# Side-chain substitutions in a minibinder against an RNA polymerase alpha domain

The target is an RNA polymerase alpha subunit C-terminal domain-containing protein from Pedobacter.

Target sequence: MQEKRQGNEGFLDRAIDQLPVSDHFKNKSVELGFSTIRNITDLGWGKVMKLNGFCYSWFNELVKLLKNQGLLELLETK

Starting binder sequence: QKDLSWLKGFLPQVIRDYMSGKVSDEELRESVKTIKDTLGDDFIKFLRKVAREDPEMAEVVEALEEEQ

Folding the sequences together gives this model.
């Protein structure tokens, strides 16, 4: 077992329907065209907030999920 | 304490959507709670910065600050 919890790459590529998130988050993610969290973070916050079908409850859950993993900075564009 | 530019885009967007009737009171409060949870002790300073930089939403932001 590694002393450091650095397996976040696995989290980013895991199917959203296998994550501990609400059914609403899973359903909206499919509607927006996303299968993994990496699909979302690759866009960055600006494009995500402009998506057709964007809703604040979905984004708020996304932020909570990323914060819980220590990955909020991935919402930033490169 | 990281600079999170998404917050600088997110709060103005949800307030404008609220002012235009696209976002309910509940959705606004949920979104503000998300920002507060993200920023912790920096939350009030952030609200004041937004109000200072965008006079059109200052009244809404000041009301949000008073609710805290």
């Amino acid at each position: 077992m590694q002393e450091k919890r650095q397996g976040n790459e696995g989290f980013l590529d895991r199917a959203i329907d296998q994550l501990p998130v609400s059914d609403h988050f899973k359903n909206k993610s499919v509607e927006l065209g996303f299968s993994t969290i990496r699909n979302i973070t690759d866009l960055g916050w600006g494009k995500v907030m402009k998506l057709n079908g964007f809703c604040y409850s979905w984004f708020n859950e996304l932020v909570k999920l990323l914060k819980n993993q220590g990955l909020l900075e991935l919402l930033e564009t490169k | 304490q990281k600079d999170l530019s998404w917050l600088k885009g997110f709060l103005p967007q949800v307030i404008r959507d609220y002012m235009s009737g696209k976002v309910s009171d509940e959705e606004l409060r949920e979104s503000v709670k998300t920002i507060k949870d993200t920023l912790g002790d920096d939350f009030i300073k952030f609200l004041r910065k937004v109000a200072r930089e965008d006079p059109e939403m200052a009244e809404v932001v000041e009301a949000l600050e008073e609710e805290q």

All structures and binding effects here are model predictions, and experiments might show something different.

## Variant 1

Leu4→Phe/Phe10→Ser/Thr34→Ile makes computed binding go down sharply from the starting design, which remains the baseline. In the binder's first helix, Phe10 lies against the target's Met49, Tyr56 and Phe59, whereas the small, polar serine reaches only Met49. In the second helix, Ile34 adds contact with target Lys64 but cannot make threonine's hydrogen bond to target Asn60. Phe4 settles against target Leu72 and Glu73. Removing the ring from a hydrophobic patch is a likely cost, although the substitutions are not tested separately.

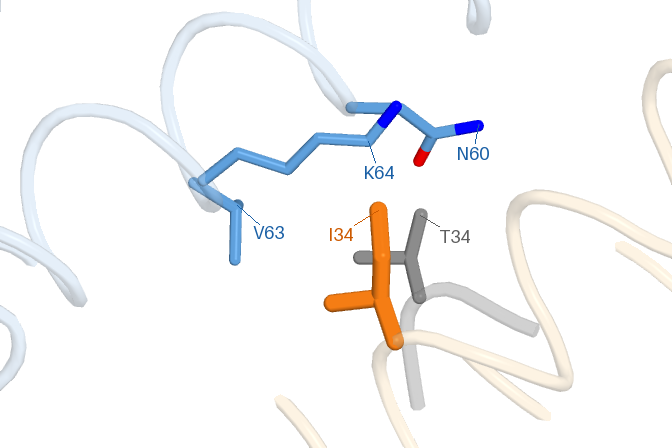
Thr34→Ile beside target Asn60, Val63 and Lys64, with the old side chain gray, the new one orange and target residues blue. The close-ups each come from a single predicted structure, whose polar contacts are dashed; the description keeps to bonds found in a majority of the models.

## Variant 2

Lys2→Ala/Asp3→Ile/Phe10→Ile is predicted to impair binding, so the baseline stands. Binder positions 2 and 3 have no lasting contact with the target before or after, and Ile10 touches the same residues as phenylalanine. Elsewhere, hydrogen bonds from the binder's Trp6, Gln13 and Thr34 disappear, which may reflect a slightly poorer fit.

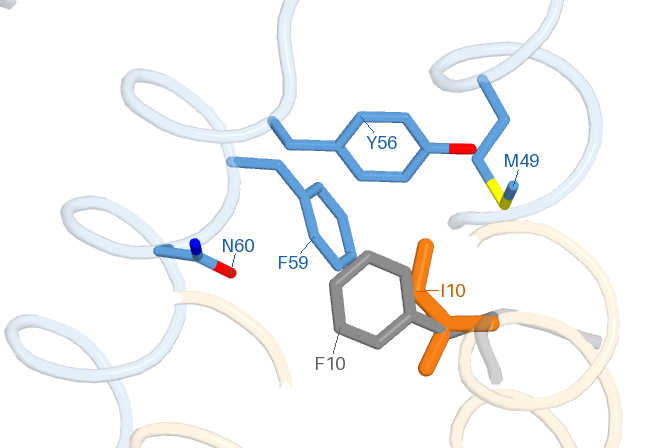
Phe10→Ile with target Met49, Tyr56, Phe59 and Asn60.

## Variant 3

With Val23→Ala, the modelled interaction gets stronger, and this variant becomes the baseline. Position 23 lies in the loop between the binder's first two helices, and both side chains touch the target's Tyr56. Binder Glu27 now meets that ring too, while binder Gln13 loses its hydrogen bond to it. The smaller alanine probably leaves the tyrosine more room to settle between the helices.

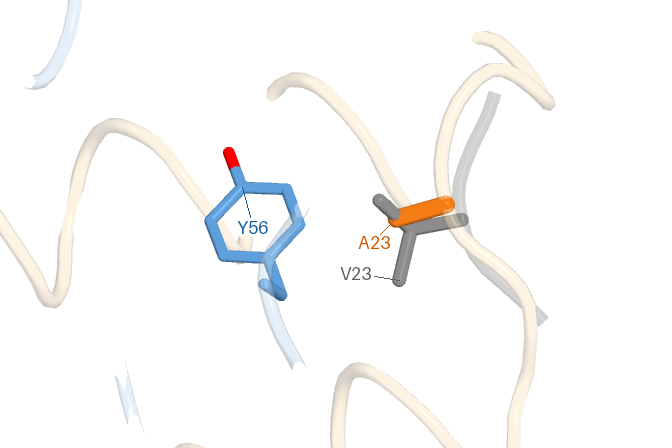
Val23→Ala next to target Tyr56.

## Variant 4

Trp6→Met leaves computed binding essentially unchanged and is not carried forward. The binder's tryptophan rests on a hydrophobic surface formed by target Trp45, Phe59, Val63, Leu72 and Leu75. Methionine keeps these contacts except Leu75, and preserves the backbone hydrogen bond to target Glu76. A flexible nonpolar chain appears able to stand in for the large ring.

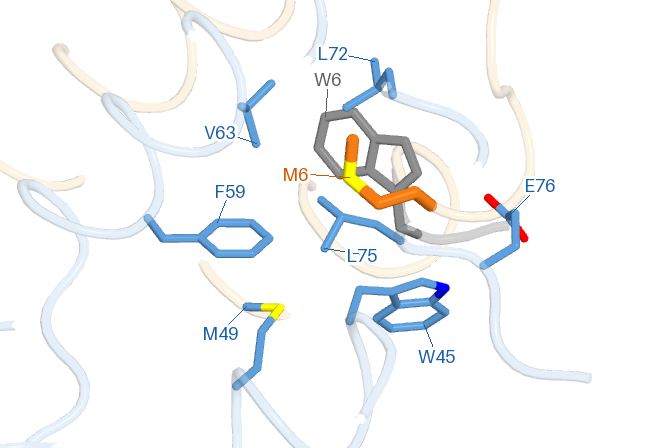
Trp6→Met among target Trp45, Phe59, Val63, Leu72, Leu75 and Glu76.

## Variant 5

Val14→Thr sends computed binding down steeply, and the baseline is retained. Both residues touch the target's Tyr56 from the binder's first helix, and they have nearly the same shape. Threonine, however, replaces a methyl group with a hydroxyl, which is plausibly costly to shield from water beside an aromatic ring. The binder also loses hydrogen bonds from Gln13 to the backbone of target Met49 and from Thr34 to target Asn60.

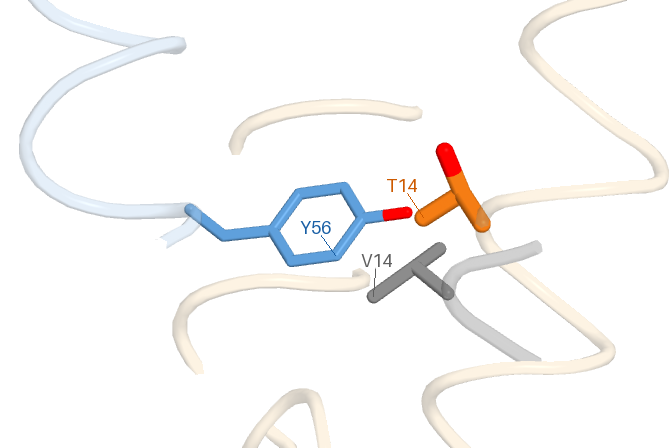
Val14→Thr beside target Tyr56.

## Variant 6

Asp3→Ile/Trp6→Met/Glu67→Met is predicted to improve binding, and all three substitutions enter the baseline. Where the binder's Asp3 made no persistent contact, Ile3 lies against target Leu72 and Glu73. Met6 covers less than tryptophan but retains target Trp45, Leu72 and Leu75. Position 67, in the binder's fourth helix, stays clear of the target.

Since Met6 alone is neutral, the added hydrophobic contact at position 3 is an attractive explanation. Ile3 makes no such contact in variant 2, however, so its role may depend on its neighbors.

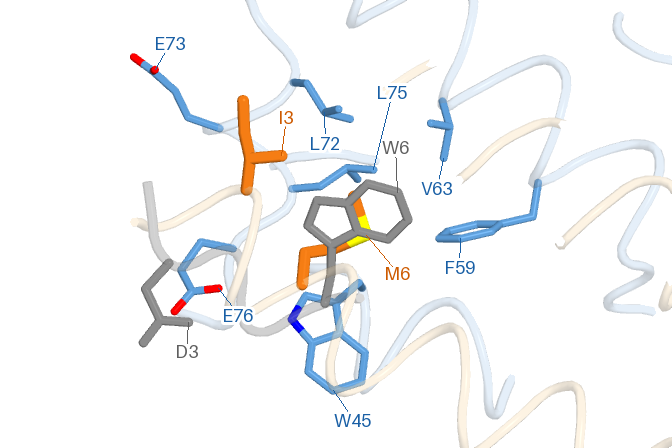
Trp6→Met and Asp3→Ile with target Trp45, Leu72, Glu73 and Leu75.

## Variant 7

Ile3→Val/Met6→Trp/Gln13→Phe/Asp17→Ala greatly weakens the modelled interaction, and the baseline holds. The binder can no longer be placed reliably on the target, so its new contacts cannot be read. In the baseline, Gln13 touches target Met49 and Asp17 hydrogen-bonds to target Tyr56. An alanine side chain cannot form that bond, but any of the four substitutions could contribute.

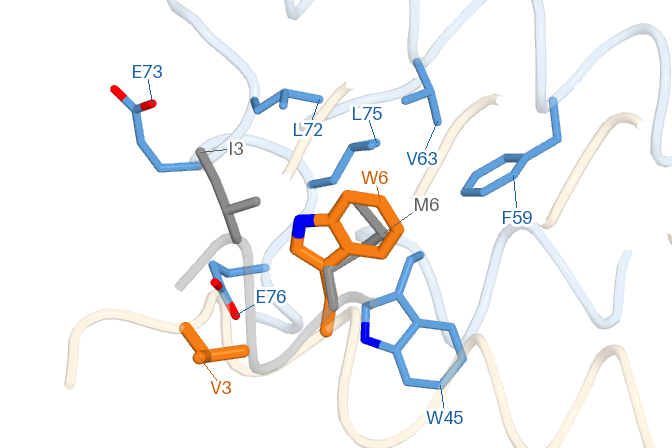
Met6→Trp and Ile3→Val with target Trp45, Leu72, Glu73 and Leu75.

## Variant 8

Computed binding goes up with Phe10→Ile/Glu27→Asp/Thr38→Val/Glu66→Ala, which becomes the new baseline. The binder's Phe10 had been touching target Tyr56 and Phe59, while Ile10 sits against Trp45, Met49 and Phe59. In the second helix, Val38 keeps threonine's contact with target Lys67 and adds Leu72, a suitable partner for a nonpolar side chain. Asp27 preserves the contact with target Tyr56, and position 66 remains outside the interface.

Better hydrophobic packing could explain the gain, though no substitution can be credited alone. Ile10 also appears in the weaker variant 2, where binder position 6 is still tryptophan.

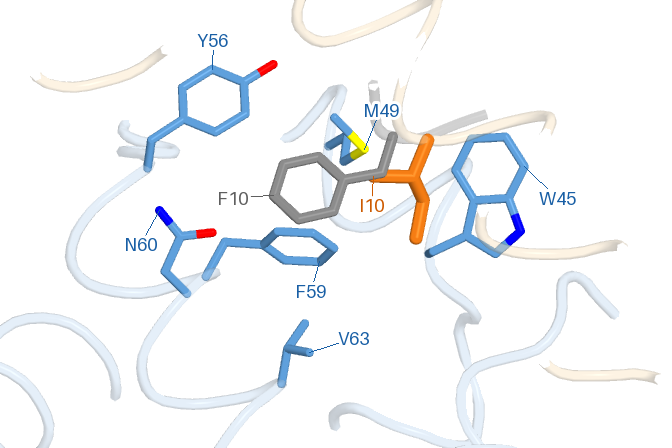
Phe10→Ile among target Trp45, Met49, Tyr56 and Phe59.

## Variant 9

Ala23→Gly has no appreciable effect on predicted binding, so alanine stays. Without its methyl group, this binder loop position no longer holds contact with target Tyr56. That contact seems dispensable, consistent with the idea that alanine helps mainly by making room.

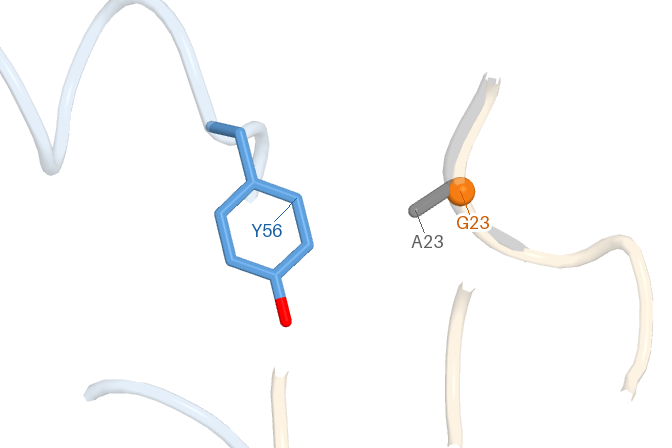
Ala23→Gly near target Tyr56.

## Variant 10

The modelled interaction gets weaker with Ser5→Asn/Met6→Val/Ser31→Tyr/Thr38's successor Val38→Tyr, and the baseline is unchanged. The binder's short Val6 loses methionine's contacts with target Trp45 and Leu72. Tyr31 touches target Val63 but gives up serine's hydrogen bond to Asn60. Tyr38 keeps valine's partners, and position 5 contributes little either way. A new salt bridge from binder Glu30 to target Lys64 apparently does not offset the losses.

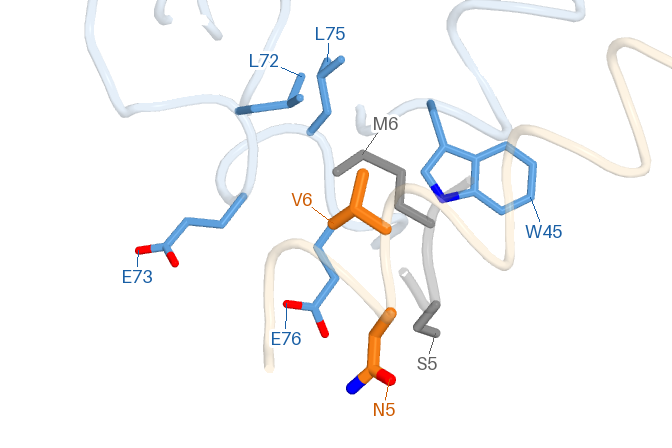
Met6→Val and Ser5→Asn with target Trp45, Leu72, Glu73, Leu75 and Glu76.

## Variant 11

Met6→Gln/Ile10→Leu/Gln13→Asn/Val14→Ala is predicted to impair binding severely and is set aside. The binder's Gln6 forms hydrogen bonds to target Trp45 and the backbone of Thr77, but abandons Leu72 and Leu75. Leu10 trades target Trp45 for Tyr56, while Asn13 and Ala14 keep their partners with smaller side chains. The new hydrogen bonds probably fail to repay the lost hydrophobic coverage.

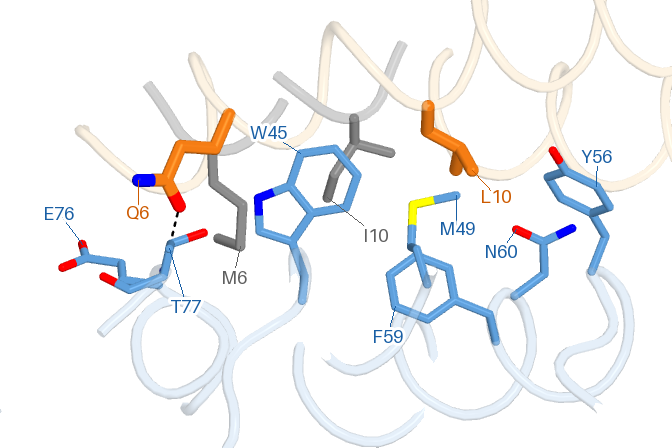
Met6→Gln and Ile10→Leu with target Trp45, Met49, Tyr56, Phe59 and Thr77.

## Variant 12

With Ile3→Ala/Ser5→Ala/Gln13→Glu/Asp17→Glu, computed binding goes down by a wide margin, leaving the baseline in place. The binder's Ala3 retains target Leu72 but not Glu73, and Ala5 gives up only a marginal contact. Glu13 puts a charge beside the target's nonpolar Met49, which binder Ile10 no longer touches. Glu17 keeps the hydrogen bond to target Tyr56 but no longer nestles against it. Thinner packing and a poorly placed charge may both matter.

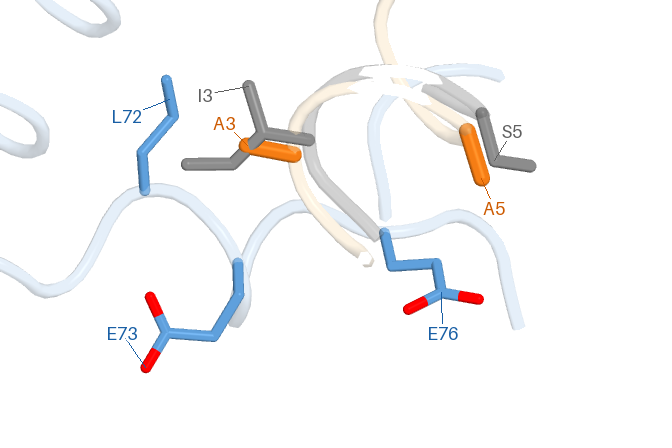
Ile3→Ala and Ser5→Ala with target Leu72, Glu73 and Glu76.

## Variant 13

Ile10→Val/Val14→Ile/Ser31→Ala/Thr34→Glu makes the modelled interaction much weaker and is not adopted. The binder's Val10 falls short of target Met49, while Ile14 still meets Tyr56. Ala31 loses the hydrogen bond to target Asn60, and Glu34 also leaves Asn60, forming a salt bridge with target Lys67. Binder Ile3 and Val38 both lose touch with target Leu72. An exposed ion pair, which competes with water, may be poor compensation for these close contacts.

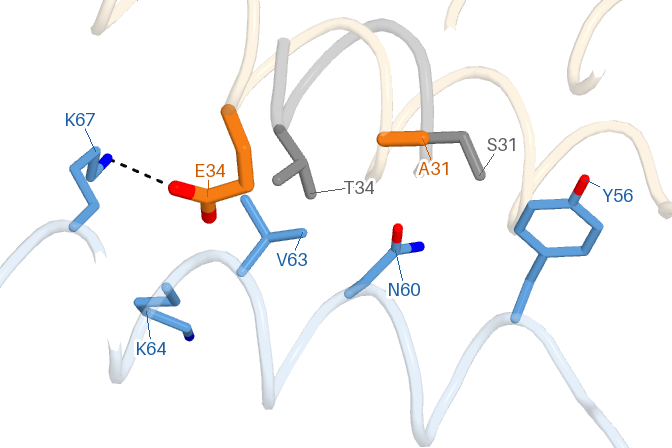
Thr34→Glu and Ser31→Ala with target Asn60, Val63, Lys64 and Lys67.

## Variant 14

Ile10→Leu/Gln13→Phe/Val14→Glu/Glu30→Leu brings a large drop in computed binding, so the baseline stays. The binder shifts on the target: Leu10 loses target Trp45, Phe13 leaves Met49, and Leu30 reaches His24. Binder Met6 also slips off target Leu72 and Leu75. Glu14 places a carboxylate against target Tyr56, plausibly a harsher version of the polarity problem seen with threonine, although the shift makes individual causes hard to assign.

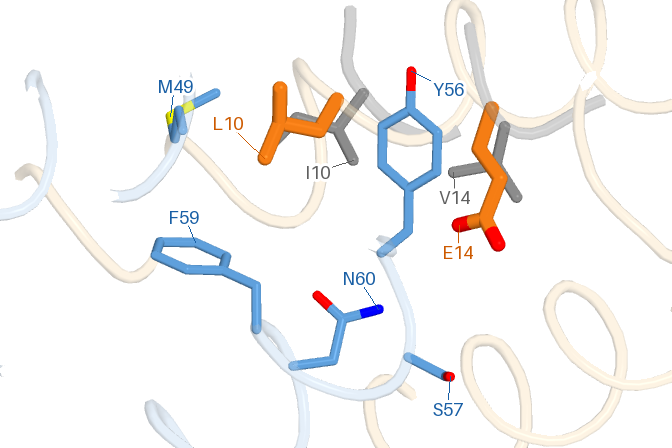
Ile10→Leu and Val14→Glu with target Met49, Tyr56 and Phe59, the old binder overlaid on the new pose.

## Variant 15

Ala23→Val is predicted to impair binding, and alanine is retained. Valine still touches target Tyr56, but the binder's Asp27 no longer does. This mirrors variant 3 and supports the inference that a branched side chain in this loop crowds the tyrosine.

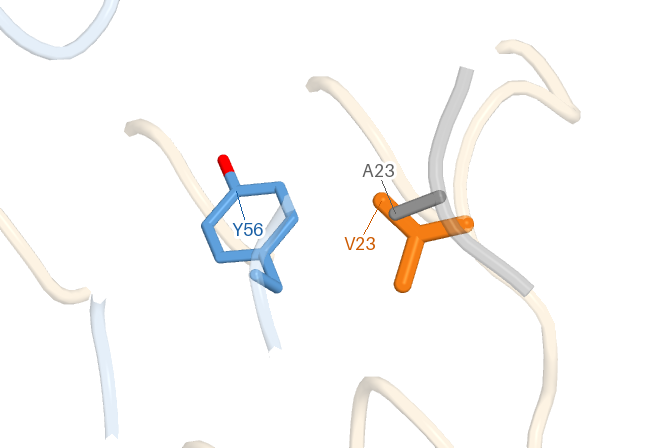
Ala23→Val next to target Tyr56.

## Variant 16

The modelled interaction gets far weaker with Met6→Glu/Gly9→Pro/Ile10→Leu/Gln13→Thr, which is not carried forward. Like glutamine, the binder's Glu6 hydrogen-bonds to target Trp45 and Thr77 while giving up Leu72 and Leu75. Pro9 gains contact with target Trp45 but may strain the first helix, since proline lacks a backbone NH. Leu10 loses target Trp45, and Thr13 only grazes Met49. Reduced coverage of the hydrophobic surface is again a likely contributor.

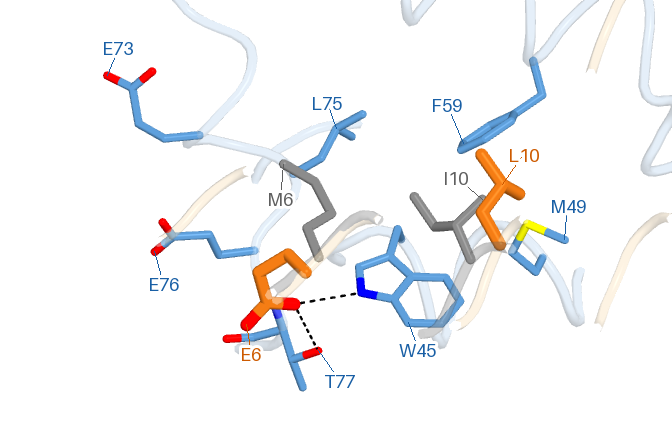
Met6→Glu and Ile10→Leu with target Trp45, Met49, Phe59, Leu75 and Thr77.

## Variant 17

Ile10→Met/Asp27→Glu/Gln68→Ala lowers computed binding substantially, and the baseline stands. The binder's Met10 keeps target Trp45 and Phe59 but loses Met49. Glu27 still touches target Tyr56, and the terminal position 68 makes no regular contact. Isoleucine's compact shape may fit better, but these modest contact changes do not explain so large a drop.

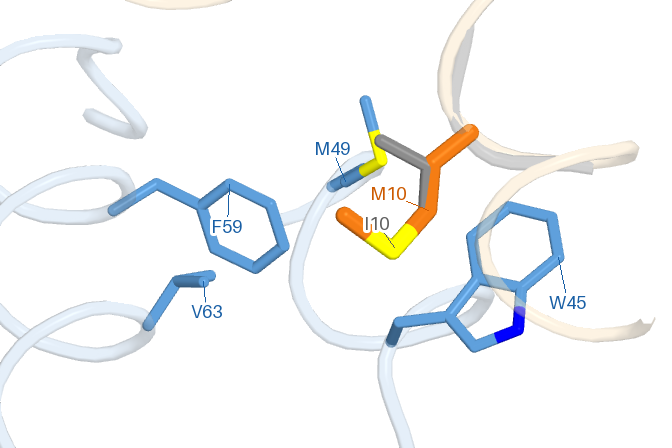
Ile10→Met with target Trp45, Met49, Phe59 and Val63.

## The resulting design

Variant 8 is the best design overall, with a confidently modelled interface and predicted binding far stronger than at the start. It carries Asp3→Ile/Trp6→Met/Phe10→Ile/Val23→Ala/Glu27→Asp/Thr38→Val/Glu66→Ala/Glu67→Met.

Final binder sequence: QKILSMLKGILPQVIRDYMSGKASDEDLRESVKTIKDVLGDDFIKFLRKVAREDPEMAEVVEALEAMQ

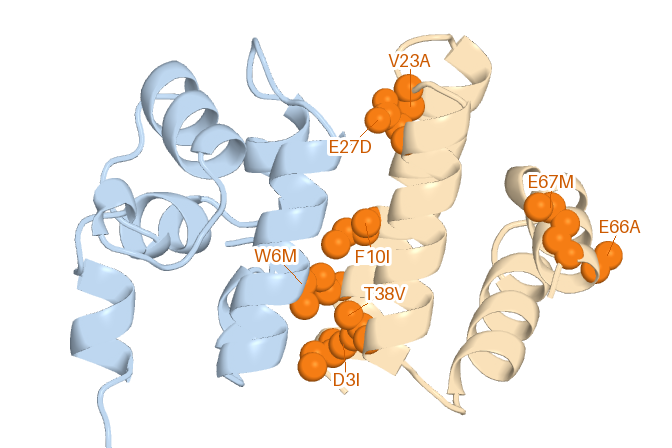
The final complex, with the target pale blue, the binder pale orange and side chains that differ from the start shown as orange spheres.

## What the predictions favor

The predictions favor nonpolar binder side chains over the target's Trp45, Met49, Phe59, Leu72 and Leu75, supplied here by Ile3, Met6, Ile10 and Val38. Position 6 accepts methionine or tryptophan, while variants with a short or polar residue there fare worse. At position 10, isoleucine suits the final context, and variants with leucine, valine or methionine all lose predicted binding, though always alongside other substitutions.

The clearest evidence comes from single substitutions around the target's Tyr56: binder position 14 favors nonpolar valine over threonine, and position 23 favors a small residue, alanine or glycine, over valine. The best design also keeps hydrogen bonds from binder Asp17 to target Tyr56 and from binder Ser31 to target Asn60, with the binder's Gln13, Asp27 and Thr34 completing the interface.

The models argue against crowding the target's Tyr56, placing a polar group at binder position 14, and trading hydrophobic coverage for extra hydrogen bonds or exposed salt bridges.